# Nanobody variants against a bacterial SWIB domain-containing protein

Target, a bacterial SWIB domain-containing protein: MAKENSAFMKPLKVSPELAAIVGAGPMPRSEVVKKLWMYIKGDEYENDAGKKGSDLRKGPTLQDSKNKRNINADEALKKVFDGKAVVNMFEMTKLVSKHLS

Starting nanobody, numbered sequentially like the target: QVQLVESGGGSVQAGGSLRLSCAASGNTSSIDAMGWFRQGPGKEREGVASIFTEPGIAYYTDSVKGRFTISQDNAKNTIYLQMNSLKPEDTAMYFCAGMRWKREGRRFTLTITYWGRGTQVTVSS

Backbone model:
């Protein structure tokens, strides 16, 4: 039997700063990443039914236009990103992990 | 309806490397994440590495961090697991998994929906 309760799927507490973006926990890292992506994409987010627009944030994508692997933080995301205005995808996962317990 | 086919398993000496592949076919647009799980002799199957199809964010279990790298080629509907610095403890049947989000209101649960048949990796000391 596969272990589906790995660290990726285990529910974790969510800090107030991260909850402002992804919602209150507890929730697994997988769901945090999903909602964070919905927040980042904003108006460009497309759900499984093809409907555009994120439920989590209205506005243009926070992905950098020249390098889509870089995220340009809004004020809420900066509180999760240790005040950094731009982070790449690998940095983002490390910074977000500090907000999960 | 999705089929997952693993390849690249085999026998190597400790310290060696292997690269696993998992090709997905069928209704692959239904796959939200893919990953590698492994089951050693007498052990439960455990997660090794996972990658979201979009945006390509990867996650690893602690015992393989720094040694294994998951990657994807979305044009080929294929993921890979590059396994370096292999140890006898990495000996296992390695299974590819396809995962889908199940939505329930505002909650999302990532569910393993598809399994491959597995490919054996054996690491000799």
């Amino acid at each position: 039997m596969a272990k589906e309760n790995s660290a990726f799927m285990k529910p974790l507490k969510v800090s107030p700063e991260l909850a402002a973006i992804v919602g209150a926990g507890p929730m697994p890292r997988s769901e945090v990443v999903k909602k964070l992506w919905m927040y980042i994409k904003g108006d460009e987010y497309e759900n499984d039914a093809g409907k555009k627009g994120s439920d989590l944030r209205k506005g243009p994508t926070l992905q950098d236009s020249k390098n889509k692997r870089n995220i340009n933080a809004d004020e809420a995301l900066k509180k999760v990103f240790d005040g950094k205005a731009v982070v790449n995808m690998f940095e983002m996962t490390k910074l977000v992990s500090k907000h999960l317990s | 309806q999705v089929q997952l086919v693993e390849s690249g398993g085999g026998s190597v000496q400790a310290g060696g490397s292997l690269r696993l592949s998992c090709a997905a076919s069928g209704n692959t647009s239904s796959i939200d994440a893919m990953g590698w799980f492994r089951q050693g002799p007498g052990k439960e199957r455990e997660g090794v590495a996972s990658i979201f199809t979009e945006p390509g964010i990867a996650y690893y279990t602690d015992s393989v961090k720094g040694r294994f790298t998951i990657s994807q080629d979305n044009a080929k509907n294929t993921i890979y697991l590059q396994m370096n610095s292999l140890k006898p403890e990495d000996t296992a049947m390695y299974f590819c998994a396809g995962m889908r989000w199940k939505r329930e209101g505002r909650r999302f649960t990532l569910t393993i929906t598809y399994w491959g048949r597995g490919t054996q990796v054996t690491v000799s000391s």

All structures and binding outcomes here were computed, not measured.

## Variant 1

Substituting F to Y at position 52, I to K at 57, F to G at 108 and L to I at 110 yielded a binder predicted to grip far less firmly than its parent, the starting design. No reliable complex emerged. Binder I57 had rested against target M89 and T93, and binder F108 against target E31, K34, K35 and M38. Lysine's charge or glycine's flexibility may have hurt, but neither was isolated.

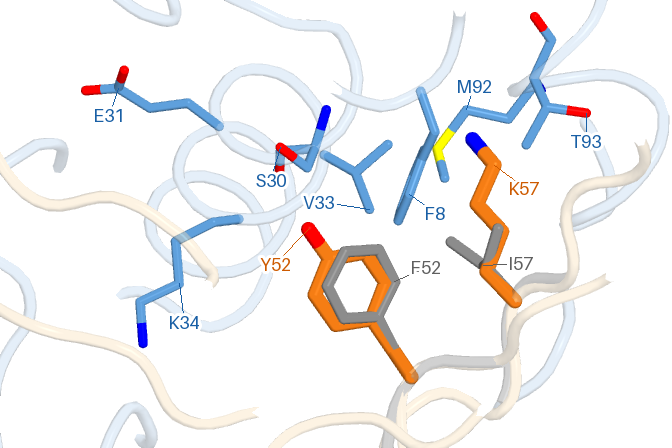
F to Y at 52 and I to K at 57, overlaid on the parent's pose near target F8, V33 and T93, with old side chains gray, new ones orange and target residues blue. Here and below, any dashes link polar atoms that lie close in one sampled model; only those that persist from model to model count as bonds in the text.

## Variant 2

With D to E at position 32, F to D at 52, T to N at 53 and M to F at 99, predicted binding fell sharply. In CDR2, F52 had covered target F8, S30 and V33, whereas the small, charged aspartate only grazed V33. Binder E32 stayed near the like-charged target D48, and neither N53 nor F99 found a steady partner.

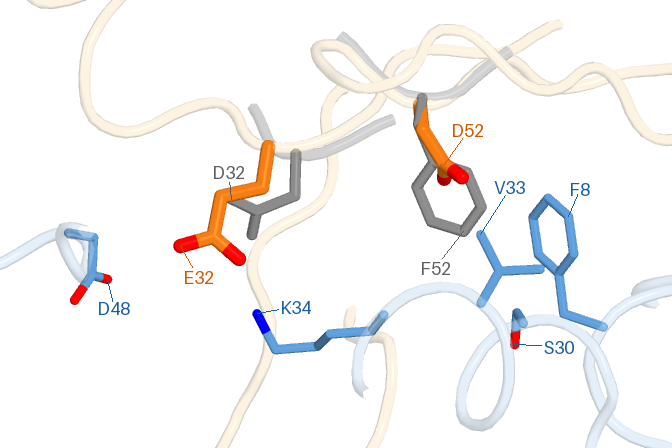
F to D at 52 and D to E at 32, with target F8, V33 and D48.

## Variant 3

Once R to K at position 103, R to Y at 107 and F to L at 108 were in the sequence, expected affinity was much lower. The two CDR3 arginines had formed salt bridges with target D55 and E31, respectively. The variant could not be placed with confidence, so its contacts were unknown.

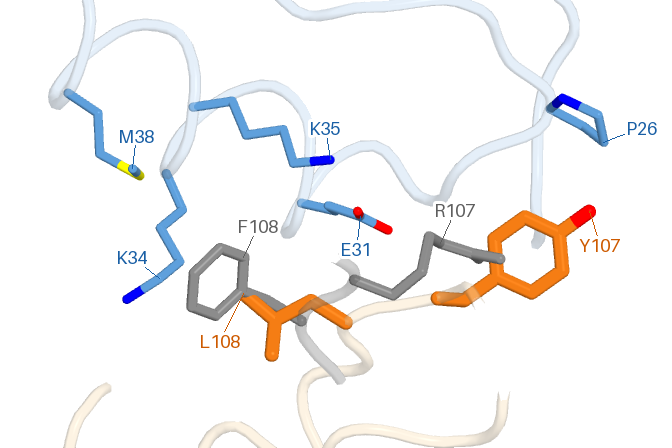
F to L at 108 and R to Y at 107, with target E31, K34 and K35.

## Variant 4

Modelled binding under E to Y at position 54 and M to V at 99 was severely impaired. Binder Y54 lay against target W37, as the glutamate had, and V99 lost a faint contact with target M9. Binder F52 also let go of target F8 and V33, so the cost may have been indirect.

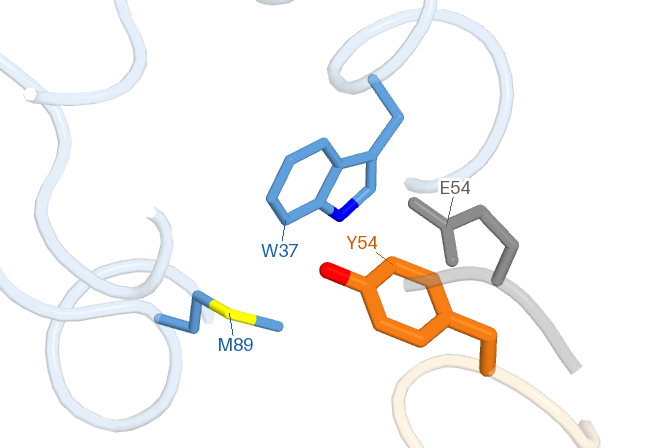
E to Y at 54, with target W37 and M89.

## Variant 5

For the variant with F to Y at position 52 and Y to I at 59, predicted affinity fell. Binder I59 reached target V33 but, lacking a hydroxyl, gave up tyrosine's hydrogen bond to target R29. Binder Y52 and L110 both lost target F8, although framework F37 picked it up.

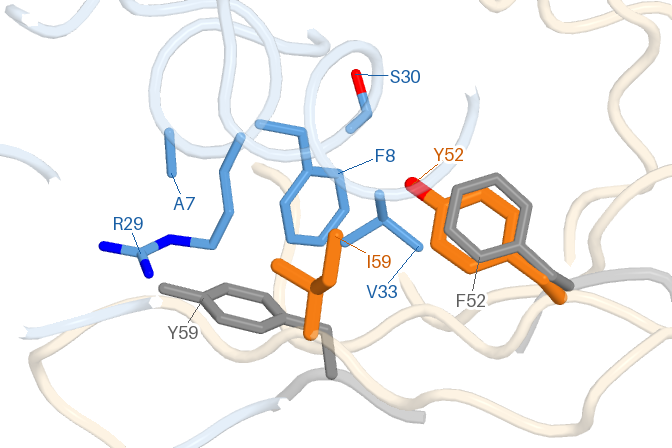
Y to I at 59 and F to Y at 52, with target F8, R29 and V33.

## Variant 6

Substituting T to I at position 28 and F to Y at 108 yielded a binder expected to grip about as firmly as the parent. Position 28 had no steady target contact either way. Binder Y108 lost target M38 but kept the backbone hydrogen bond to E31 and the contacts with K34 and K35, suggesting room for a hydroxyl. The parent was retained.

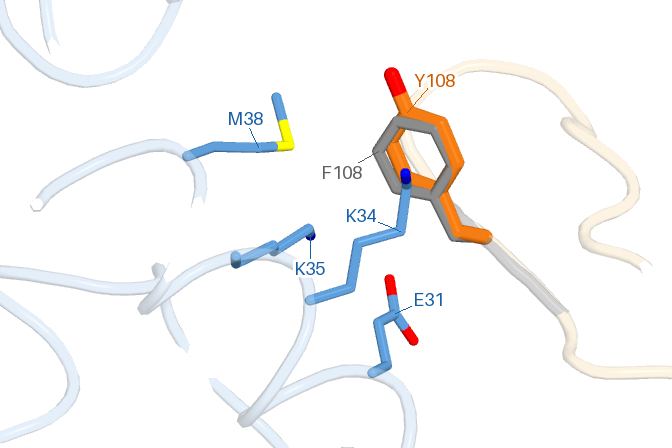
F to Y at 108, with target E31, K34, K35 and M38.

## Variant 7

With R to K at position 103 and R to Y at 107, computed binding dropped steeply. Both salt bridges vanished: binder K103, though still positive, no longer held target D55, and the neutral Y107 merely brushed target E31. Binder R106 also lost its backbone hydrogen bond to target K35. This pair was therefore damaging even without the leucine of variant 3.

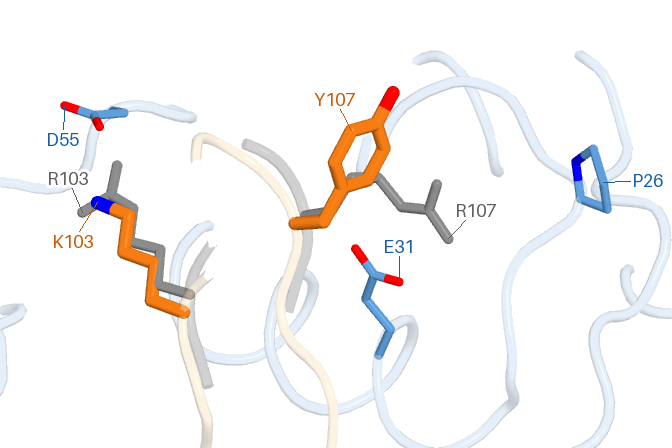
R to Y at 107 and R to K at 103, with target E31 and D55.

## Variant 8

Once Y to M at position 59 and F to R at 108 were introduced, predicted affinity was far lower. Binder M59 could not keep the hydrogen bond to target R29. Binder R108 touched only target K34, and the neighboring CDR3 links to target D55 and K35 broke. A positive side chain beside the target's lysines may have displaced the loop.

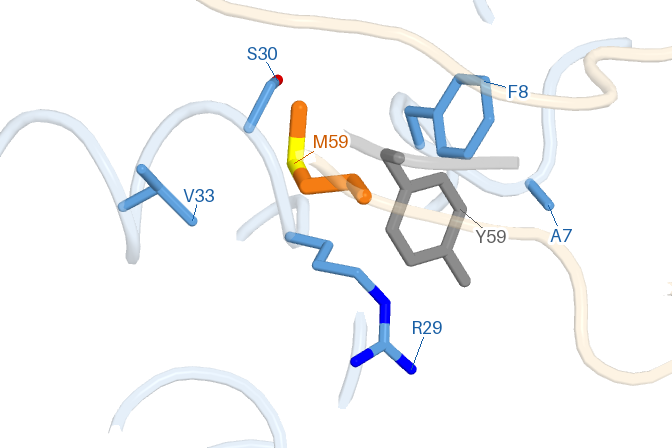
Y to M at 59, with target F8, R29, S30 and V33.

## Variant 9

Predicted binding under F to D at position 52 and W to L at 101 was impaired. Binder D52 gained a salt bridge with target R29 and a hydrogen bond to S30, while L101 kept tryptophan's contacts with target S30, E31 and K34. However, binder positions 52 and 110 lost target F8, and F108 lost target M38. The new polar bonds apparently did not compensate.

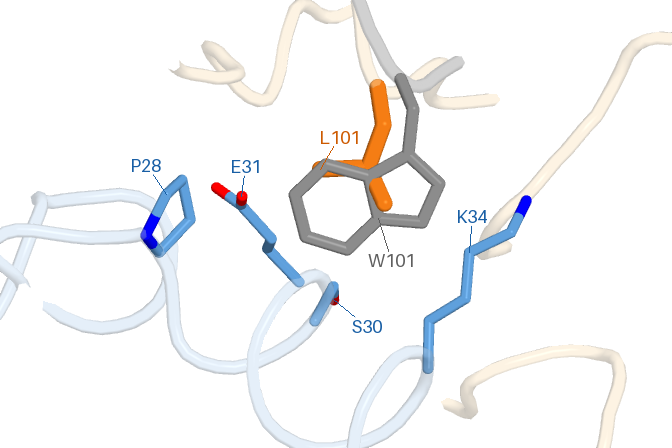
W to L at 101, with the parent overlaid on the new pose, beside target S30, E31 and K34.

## Variant 10

For the variant with F to D at position 52, P to I at 55 and W to H at 101, modelled affinity rose. Binder H101 hydrogen-bonded to target S30, which leucine's side chain could not do, and stayed against K34. Binder I55 kept target W37 and traded M89 for V33, a nonpolar patch suited to isoleucine. Binder R100 gained a salt bridge with target D48, while D32 lost its unfavorable proximity to that acid.

D52 hardly touched the target and had also appeared in two weaker variants, so positions 55 and 101 seemed the likelier contributors. This variant became the parent.

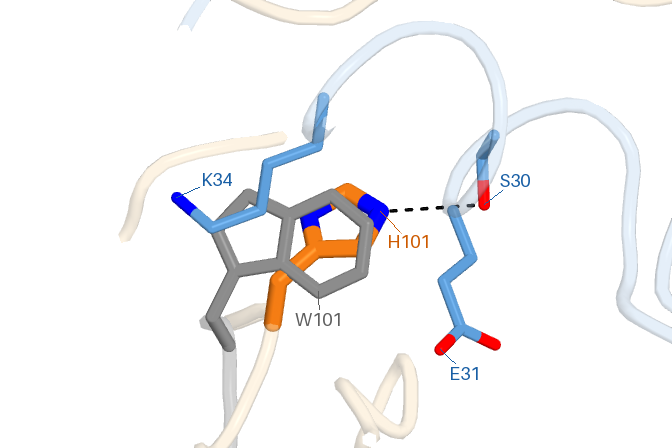
W to H at 101, with target S30, E31 and K34.

## Variant 11

Substituting D to E at position 32, I to M at 57, A to P at 58 and F to Y at 108 yielded a binder predicted to grip more firmly. In CDR1, the longer E32 formed a salt bridge with target K34, despite nearing D48. Where isoleucine had met only target T93, the flexible M57 also reached the nonpolar V33 and V96. Binder P58 grazed target R29, and Y108 kept phenylalanine's contacts. Positions 32 and 57 offered the clearest explanation, though all four substitutions were carried forward together.

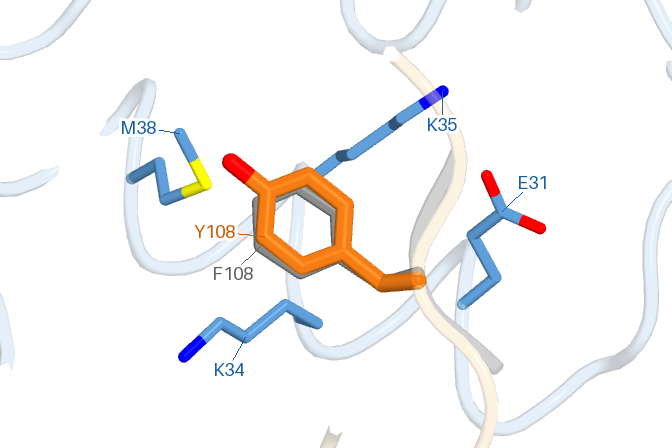
F to Y at 108, with target E31, K34, K35 and M38.

## Variant 12

With Y to D at position 59 and Y to A at 108, predicted binding rose. Binder D59 exchanged a hydrogen bond to the backbone of target A7 for a salt bridge with R29, and remained against F8. Binder A108 kept target E31 and K34 but lost K35, M38 and the backbone hydrogen bond to E31. The charge pairing plausibly drove the gain, and a ring at 108 proved dispensable in this setting. This became the new parent.

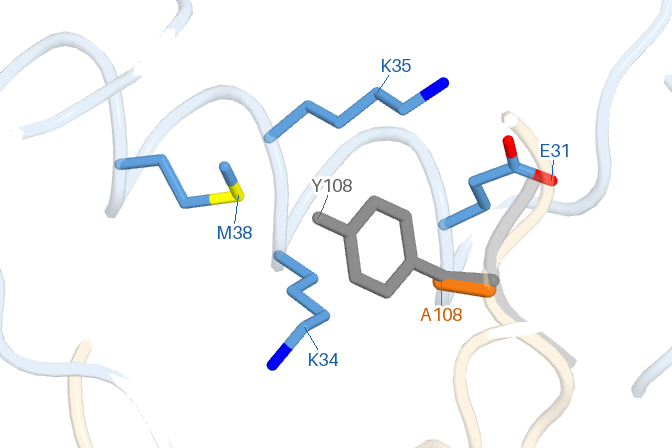
Y to A at 108, with target E31, K34, K35 and M38.

## Variant 13

Once S to W at position 50, I to V at 55, R to I at 106 and L to Q at 110 were present, expected affinity was much lower. No dependable binding arrangement was found. Binder S50 had sat against target F8, where tryptophan may not have fitted, and I55 had contacted target V33, L36, W37, M89 and M92, which valine might cover less fully.

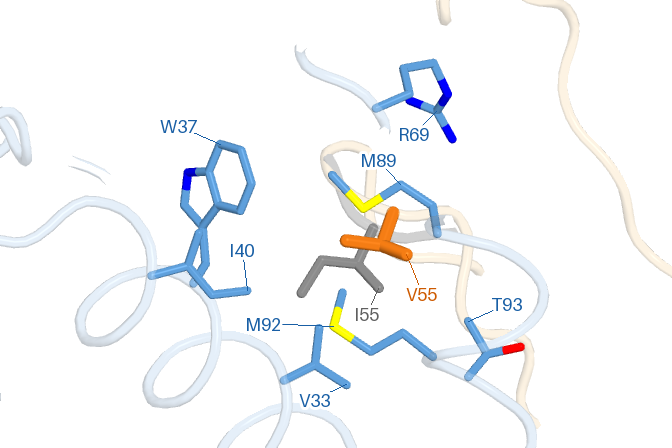
I to V at 55, overlaid on the parent's pose, with target V33, W37, M89 and M92.

## Variant 14

Computed binding under E to D at position 32 and M to Y at 57 was impaired. Binder D32 kept the salt bridge with target K34. Binder Y57 retained methionine's contacts and added hydrogen bonds to target S97 and the T93 backbone, so local contacts did not explain the decline. The ring may have shifted the binder, since I55 lost target V33 and L110 lost its backbone hydrogen bond to target N5.

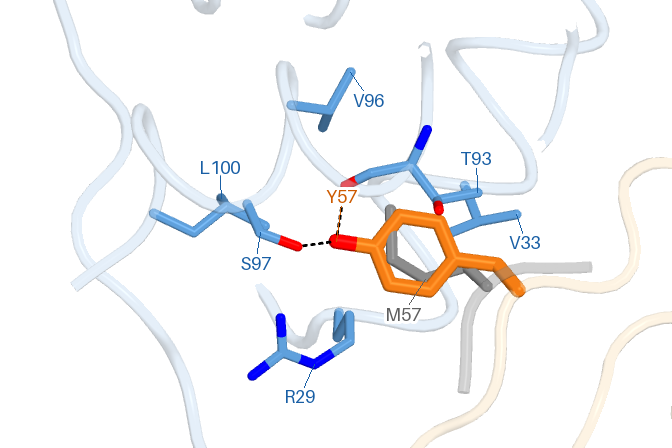
M to Y at 57, with target V33, T93, V96 and S97.

## Variant 15

For the variant with G to L at position 56, P to I at 58, R to P at 100 and T to S at 109, predicted affinity fell sharply. Its placement was uncertain. Binder positions 56, 58 and 109 had touched the target only lightly, but proline could not reproduce R100's salt bridge with target D48. Changing glycine and proline residues may also have reshaped the loops.

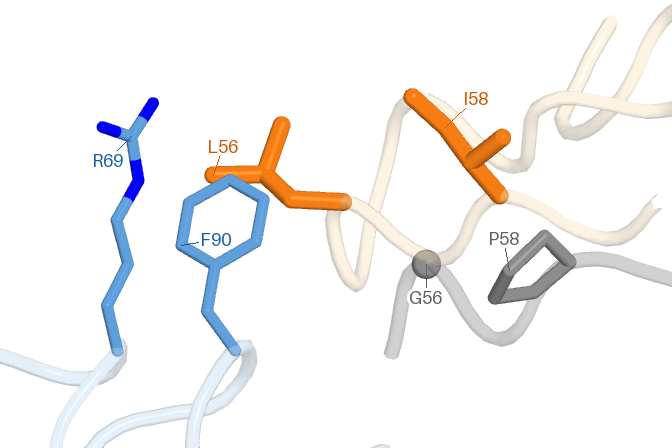
G to L at 56 and P to I at 58, with target R69 and F90.

## Variant 16

Substituting I to V at position 55, R to P at 100 and L to I at 110 yielded a binder modelled to grip far less firmly. No trustworthy complex formed. The substitutions shortened the side chain facing target W37, removed the charge paired with target D48, and altered the residue beside target N5 and S30. Each had appeared in an earlier large decline, never alone.

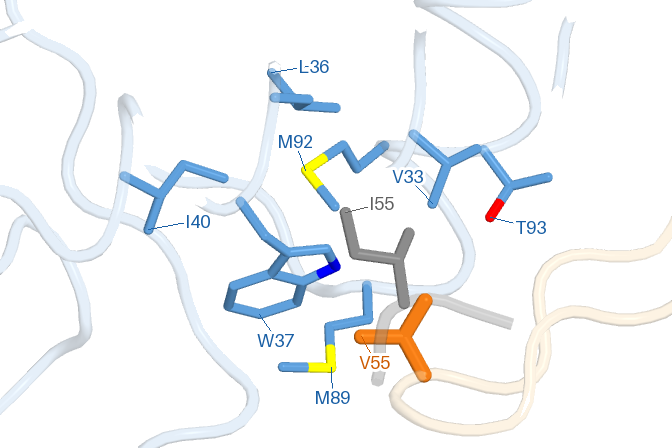
I to V at 55, with target V33, L36, W37, M89 and M92.

## Variant 17

With E to F at position 32, S to E at 50, R to Y at 100 and A to V at 108, predicted binding dropped heavily. The complex was too uncertain to interpret. The aromatic replacements removed the charges paired with target K34 and D48, and binder E50 put a charge where serine had met the nonpolar target F8. Either could have contributed.

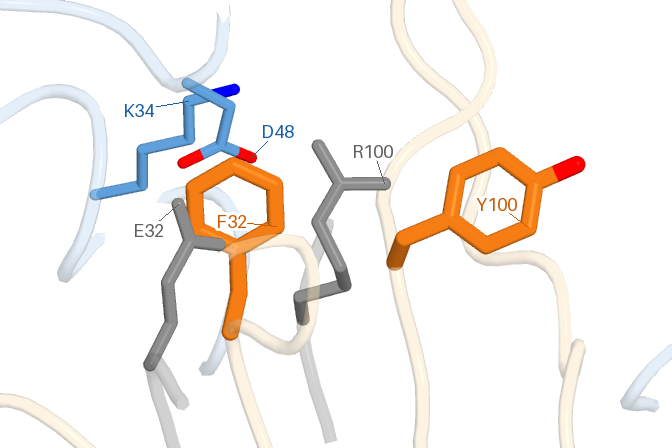
E to F at 32 and R to Y at 100, with target K34 and D48.

## Final design and target preferences

Variant 12 was the best overall, with a confidently modelled interface and predicted binding far above the start. Its new residues were E32, D52, I55, M57, P58, D59, H101 and A108.

Final sequence: QVQLVESGGGSVQAGGSLRLSCAASGNTSSIEAMGWFRQGPGKEREGVASIDTEIGMPDYTDSVKGRFTISQDNAKNTIYLQMNSLKPEDTAMYFCAGMRHKREGRRATLTITYWGRGTQVTVSS

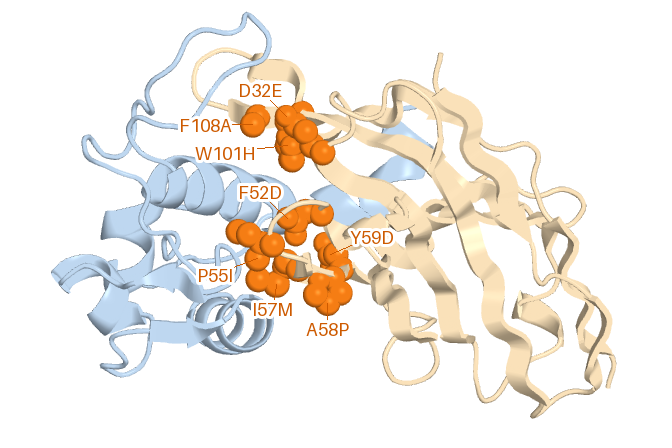
The final complex, with the target pale blue, the binder pale orange and side chains that differ from the start as orange spheres.

The predictions favored nonpolar CDR2 side chains against the target's helices: I55 at V33, L36, W37, M89 and M92, and a flexible M57 at V33, T93 and V96. They also favored complementary charges, with binder E32 at target K34, D59 at R29, R100 at D48, R103 at D55 and R107 at E31. Binder H101 supplied hydrogen bonding to target S30, while S50 and framework F37 met target F8. Position 108 accepted an aromatic ring or alanine.

The predictions disfavored variants that replaced those arginines, put arginine at 108, shortened I55, enlarged S50 or altered L110. Extra hydrogen bonds did not guarantee a gain. Because substitutions always came in groups, these preferences remained inferences about individual positions.